Mutations in a nanobody against a Woesearchaeota Toprim domain protein

The target was a Toprim domain-containing protein from Candidatus Woesearchaeota.

Target sequence: MRKIQNIKMFYTQQELLELLNKIKEEDILIIVEGKKDKAALENFEIKNIKILNGKDIWNRCEEIAQNNEEVIILTDFDKKGKELYSKIAKNCEKLGIKVNKIYREQLQKHTKLSHIEGLKTYMENLE

Starting nanobody, numbered sequentially along the chain: DVQLQASGGGSVQAGGSLRLSCVASQNISNFIFMGWYRQVPGSQRERVALIFGKAKFYAGSVEGRFTISRDNAKNSIYLQMNNLKPEDSAVYYCRAYSSRSYWGQGTQVTVSS

This is the structural model for those sequences.
Amino acid sequence: MRKIQNIKMFYTQQELLELLNKIKEEDILIIVEGKKDKAALENFEIKNIKILNGKDIWNRCEEIAQNNEEVIILTDFDKKGKELYSKIAKNCEKLGIKVNKIYREQLQKHTKLSHIEGLKTYMENLE
Amino acid sequence: DVQLQASGGGSVQAGGSLRLSCVASQNISNFIFMGWYRQVPGSQRERVALIFGKAKFYAGSVEGRFTISRDNAKNSIYLQMNNLKPEDSAVYYCRAYSSRSYWGQGTQVTVSS
């Protein structure tokens, strides 16, 4: 019973690269906290990225809603990043933007990544 | 089907350099990633270097000495190997990955002390 339910917790390097490739192929707008987070994702050719750091969230989400029906939110996984995620997600949902949670949840569940800017360094230490 | 042609191996004294090349029969932008692996008889292949987009990853034993690079126009990846050591002696294979792995036939690197 337990052995059948023993699901692998953490991605290998190959599996994480497969996830990042899926994110790259989606062409869904990705919201990050800052320039270092954007640069970290751009190393993996993920380019459809907008920075939103907690200032003027409603107006920024209104701008996003003009051209986007769906977003992925990749703020950091620490307390501050989770709080920012909640604020952005609430505003996006009020504006009719779908918040795609799949990739953030997969990163939270299957990696020890705490900060998006550390993605390359984290990847370097994977099997 | 995908064909990978690895070349550039040879014999070199410790401290020397070699450059490996791997040419693909298809556009290399179609792969999720590409990389270099090496194998000594009786051991499993080990990852040496990997390139995904602009991101490059290296085994700890070669960090700072080896550099992977990509030239999309030539459908090629390269491995510049500097300050070679006897423990770098192996057959080196290039790999391309999409939904499966494609492997080159390998090129022998021999570093003598």

All structures and binding outcomes here were computed, and none was tested by experiment.

The first mutant had valine in place of Leu50, which had packed against target Leu17, and alanine in place of Lys56, whose backbone had hydrogen-bonded to target Lys120. The modelled interaction got stronger, making this the parent, the design on which further mutations were built. Both new residues made only light contact, and binder Glu63 came unfavorably near target Glu124, so the contacts did not explain the gain.

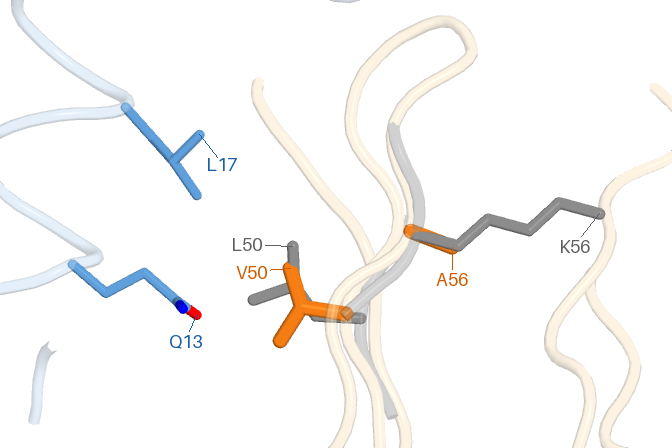
Valine at 50 and alanine at 56 are shown with target Gln13 and Leu17, with old side chains gray, new ones orange and target residues blue. In every panel, a dashed line is a polar contact in that particular model; some don't hold up in repeat predictions, and the text doesn't count them.

Next came tryptophan in place of Phe52, which had rested on target Leu17, Leu20, Asn21 and Phe44, and phenylalanine in place of Tyr97, which had packed against and hydrogen-bonded to target Gln14 and Glu18. This mutant was predicted to bind far more weakly. It had no reliable placement, perhaps because of the larger ring at 52 or the missing hydroxyl at 97.

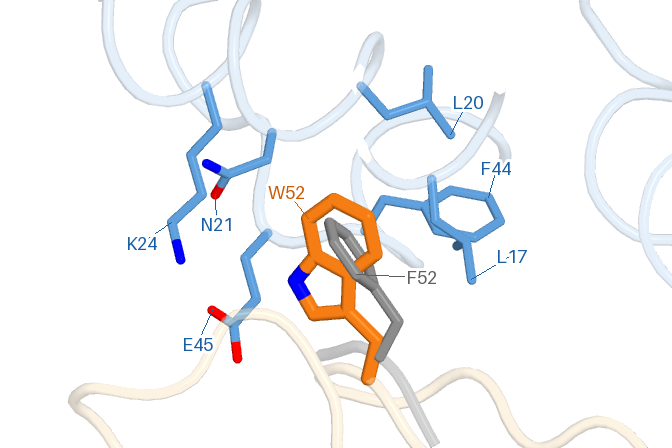
Tryptophan at 52 is shown with target Leu17, Leu20, Asn21, Lys24, Phe44 and Glu45.

Lysine in place of Ala56, which had grazed target Lys120 and Glu124, was paired with leucine in place of Phe57, which had packed against those two, Phe44 and Met123. The modelled interaction got weaker. The nanobody sat differently, with Leu57 on target Leu17, Glu18 and Asn21 and the Lys56 backbone bonded to target Gln14. This shift may have caused the loss.

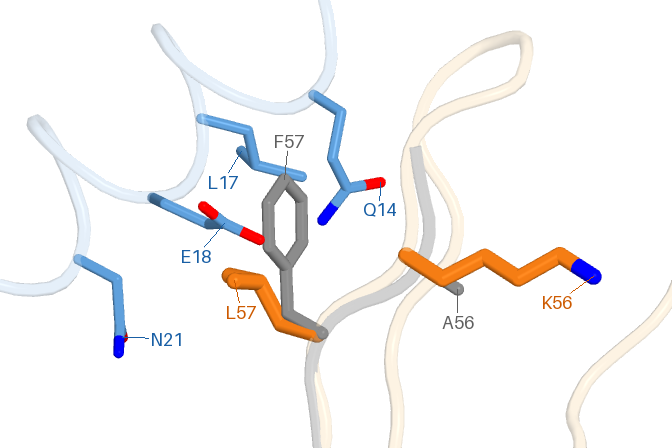
Lysine at 56 and leucine at 57 appear with target Gln14, Leu17, Glu18 and Asn21, with the old binder laid onto the new pose.

Another mutant carried valine in place of Ile32, which had touched target Asn21, and leucine in place of Phe52, the ring beside target Leu17 and Phe44. Predicted binding was much weaker. No dependable pose emerged, leaving it unclear which mutation disturbed the fit.

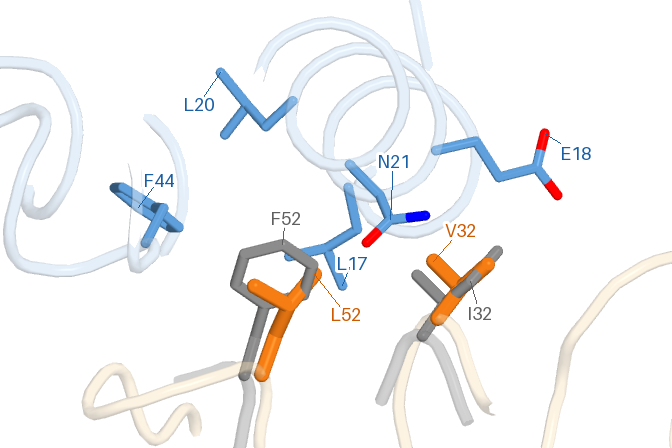
Valine at 32 and leucine at 52 are drawn with target Leu17, Glu18, Leu20, Asn21 and Phe44.

Asparagine in place of Ile32, the neighbor of target Asn21, came with glutamate in place of Ala56, near target Lys120 and Glu124. The modelled interaction weakened sharply. Asn32 hydrogen-bonded to target Asn21, Lys24 and Glu25, but Glu56 found no lasting partner and binder Tyr97 lost target Gln14. The new bonds, including one from binder Tyr37 to Gln14, apparently could not compensate for the rearrangement.

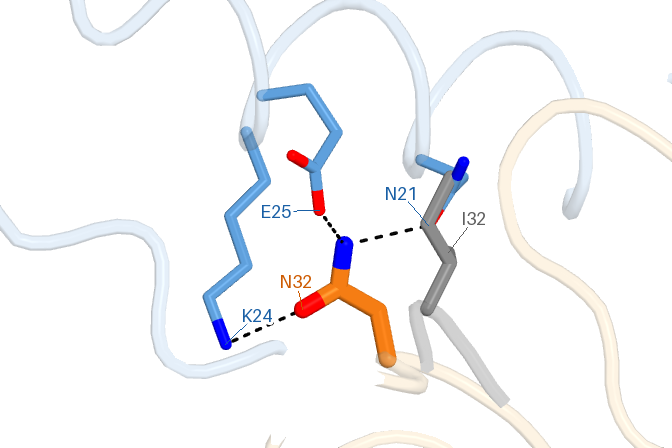
Asparagine at 32 is shown with target Asn21, Lys24 and Glu25, with the old binder laid onto the new pose.

Serine in place of Phe52 was then combined with leucine in place of Phe57. The rings had covered the target patches around Leu17 and Met123, respectively, and both had touched Phe44. The mutant was predicted to bind more tightly and became the parent. Ser52 only brushed the target, while Leu57 packed against target Gln13, Lys120, Met123 and Glu124. Less bulk may have let this CDR2 loop settle better, though neither mutation was tested alone.

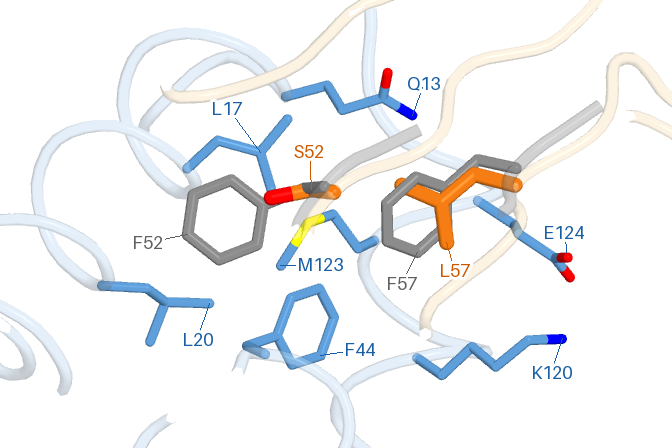
Serine at 52 and leucine at 57 appear with target Gln13, Leu17, Leu20, Phe44, Lys120, Met123 and Glu124.

In CDR3, serine went in place of both Arg95, which had hydrogen-bonded to target Gln14, and Tyr97, which had held Gln14 and Glu18. The modelled interaction got far weaker. The nanobody could not be placed with confidence, plausibly because serines were too short to reach those partners.

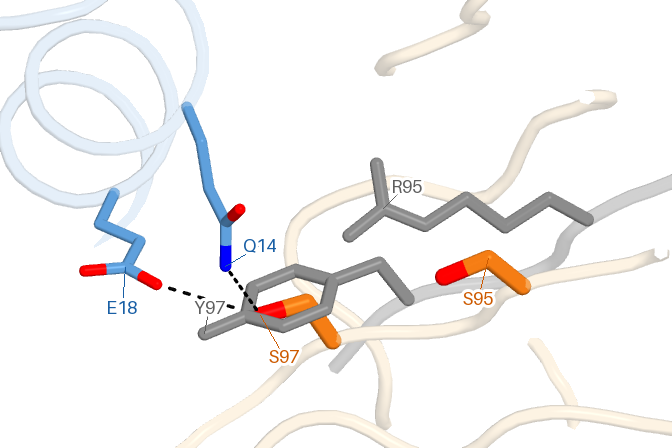
Serines at 95 and 97 are shown with target Gln14 and Glu18.

The following mutant had isoleucine in place of Ser52, which had lightly touched target Leu17, Asn43 and Phe44, and aspartate in place of Tyr97, the partner of target Gln14 and Glu18. It was predicted to bind much more weakly. Its pose was uncertain; aspartate may have repelled Glu18, or isoleucine crowded the loop.

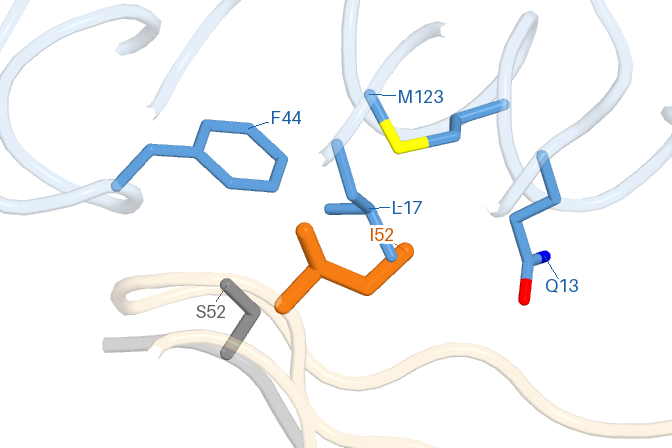
Isoleucine at 52 is drawn with target Gln13, Leu17, Phe44 and Met123, with the mutant laid onto the parent's pose.

Serine in place of Tyr97 was also tried alone, replacing the ring that lay against target Gln14 and Glu18. Predicted binding became far weaker. Ser97 merely grazed Gln14, with the packing and hydrogen bonds gone. A hydroxyl apparently was not enough without the ring's reach and surface.

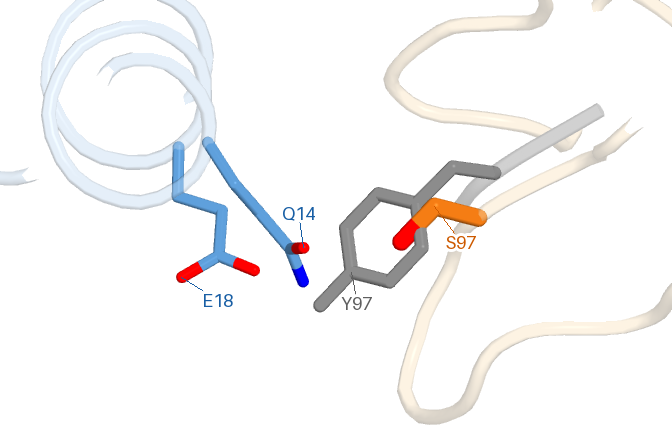
Serine at 97 is shown with target Gln14 and Glu18.

Arginine in place of Ser29, which had no stable target contact, accompanied threonine in place of Ala56, whose backbone in this parent hydrogen-bonded to target Lys120. The modelled interaction was essentially unchanged, and the parent was kept. Arg29 also found no partner, and Thr56 preserved the bond, probably because it did not involve the side chain.

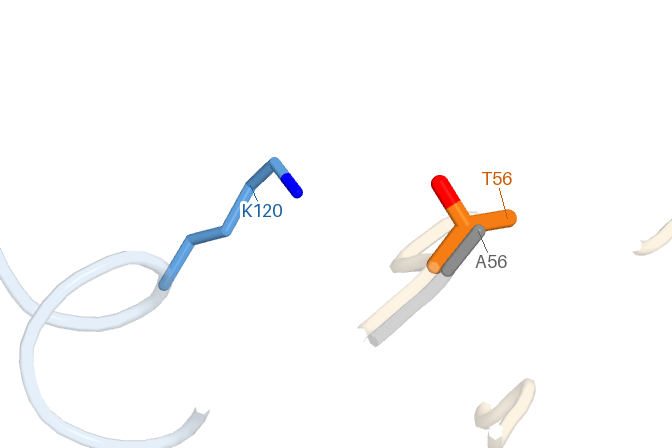
Threonine at 56 is shown with target Lys120.

Alanine in place of Gly53 added a methyl group where the binder had skimmed target Asn43 and Glu45. This mutant was predicted to bind far more weakly. No trustworthy pose was found, suggesting that the loop needed either the space or the backbone angles that glycine allows.

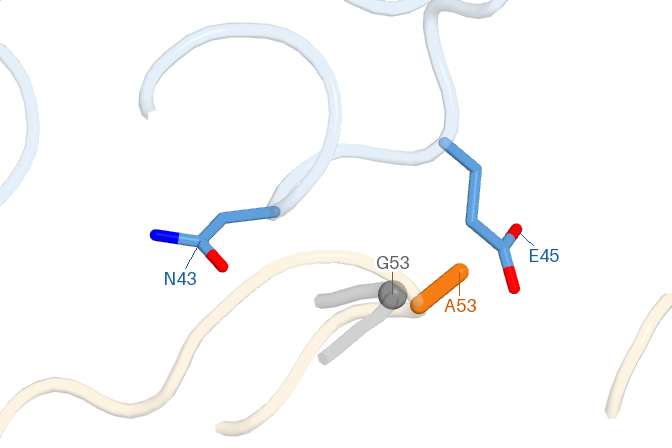
Alanine at 53 appears with target Asn43 and Glu45, with the mutant laid onto the parent's pose.

Serine in place of Tyr58 removed a ring that had made only glancing contact with target Glu124. The modelled interaction got stronger, and the mutation was carried into the parent. The Ser58 backbone hydrogen-bonded to Glu124, and binder Glu63 no longer sat near that like charge. The smaller side chain probably let the backbone approach more closely.

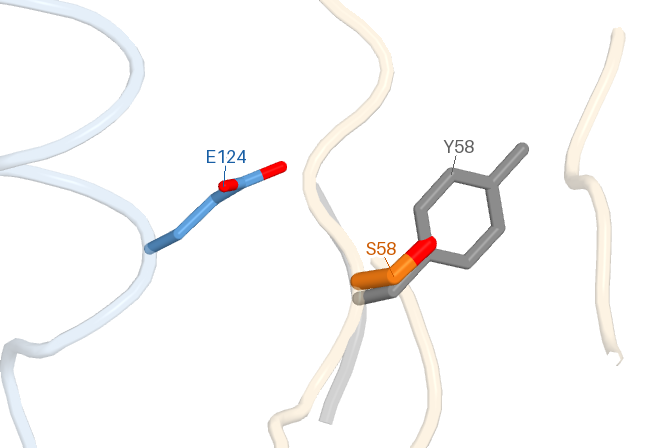
Serine at 58 is shown with target Glu124.

Leucine then went in place of both Val50, which had brushed target Gln13 and Leu17, and Tyr97, still bonded to target Gln14 and Glu18. The modelled interaction got much weaker. There was no reliable pose. Leu50 had been workable in the starting design, so the loss of tyrosine was the likelier cause.

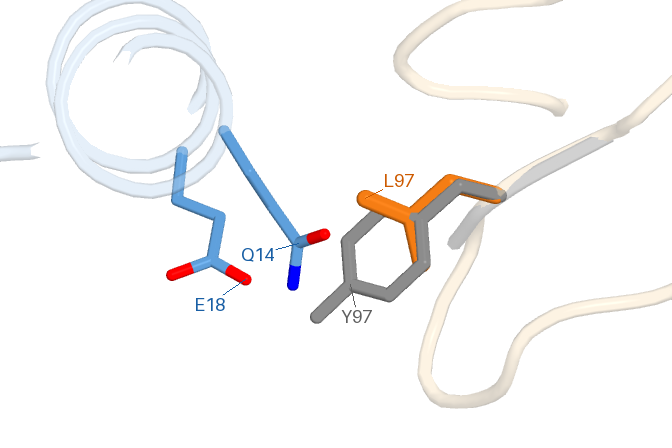
Leucine at 97 is drawn with target Gln14 and Glu18, with the mutant laid onto the parent's pose.

Alanine in place of Val50, beside target Gln13 and Leu17, was paired with isoleucine in place of Leu57, which had packed against target Lys120, Met123 and Glu124. The pair was predicted to bind far more weakly. Ala50 lost Leu17, Ile57 lost Lys120, and binder Ser58 lost its bond to Glu124. Isoleucine's branch next to the backbone may have displaced the loop.

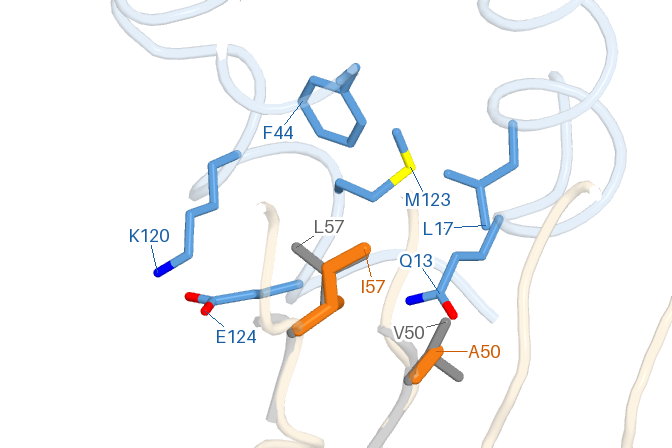
Alanine at 50 and isoleucine at 57 appear with target Gln13, Leu17, Phe44, Lys120, Met123 and Glu124.

Isoleucine in place of Leu57, on the target's Lys120, Met123 and Glu124, was also tried with leucine in place of Tyr97, on its Gln14 and Glu18. Again the modelled interaction got far weaker. Leu97 kept the packing but made no hydrogen bonds. The Lys120 contact and the Ser58 bond vanished once more, suggesting that isoleucine contributed to both losses.

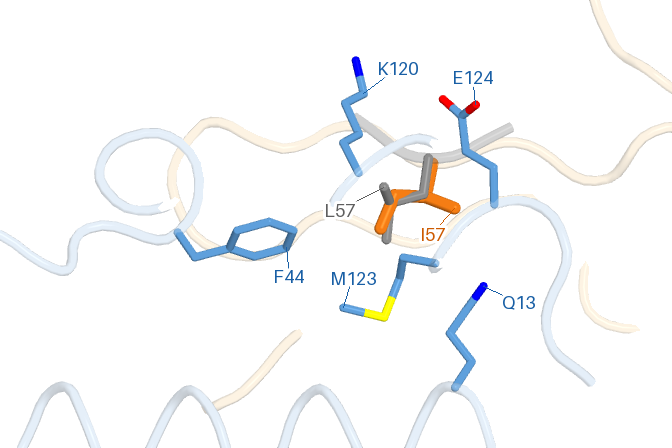
Isoleucine at 57 is shown with target Gln13, Phe44, Lys120, Met123 and Glu124.

Glutamate in place of Gly53, next to target Asn43 and Glu45, came with arginine in place of Ser58, whose backbone had bonded to target Glu124. Predicted binding was much weaker. The pose was uncertain. Since even alanine had been disruptive at 53, a larger, acidic residue near Glu45 was the likelier cause.

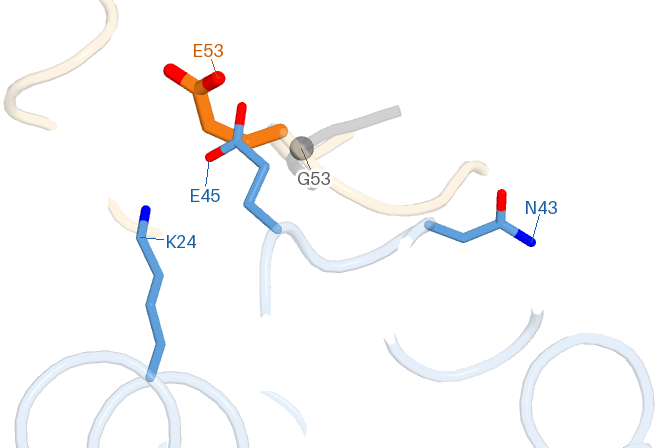
Glutamate at 53 appears with target Lys24, Asn43 and Glu45, with the mutant laid onto the parent's pose.

The best design overall was the Ser58 mutant, which also carried Val50, Ser52, Ala56 and Leu57. It had a confidently modelled interface and was predicted to bind far more tightly than the starting nanobody.

Final sequence: DVQLQASGGGSVQAGGSLRLSCVASQNISNFIFMGWYRQVPGSQRERVAVISGKAALSAGSVEGRFTISRDNAKNSIYLQMNNLKPEDSAVYYCRAYSSRSYWGQGTQVTVSS

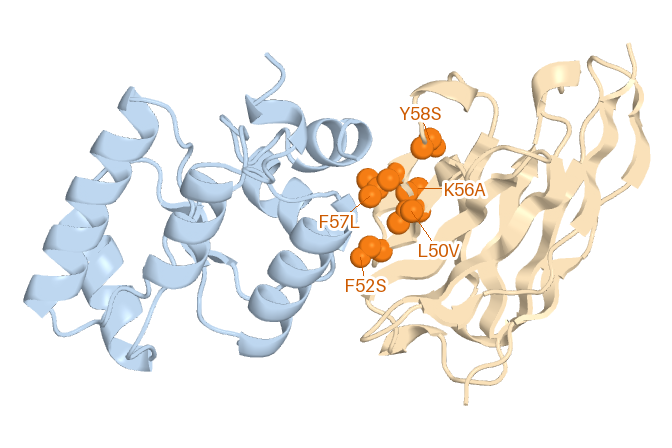
The whole final complex is shown with the target pale blue, the binder pale orange and side chains that differ from the start as orange spheres.

The predictions favored a binder that held target Gln14 and Glu18 through long hydrogen-bonding side chains, Tyr97 reaching both and Arg95 reaching Gln14. Every mutant lacking Tyr97 was predicted to bind far more weakly, although only serine was tested alone. Hydrophobic Ile32 and Phe33 covered target Leu17, while framework Arg47 bonded to target Gln13 and the Leu126 backbone.

In CDR2, the predictions favored compact side chains and backbone hydrogen bonds, from binder Lys54 and Ala55 to target Asn43 and from Ser58 to target Glu124. The preferred combination was valine at 50, serine at 52 and 58, glycine at 53, alanine or threonine at 56, and leucine at 57 against target Lys120, Met123 and Glu124. They argued against replacing Tyr97 or Gly53 and, less firmly because other mutations were present, against isoleucine at 57 or glutamate at 56.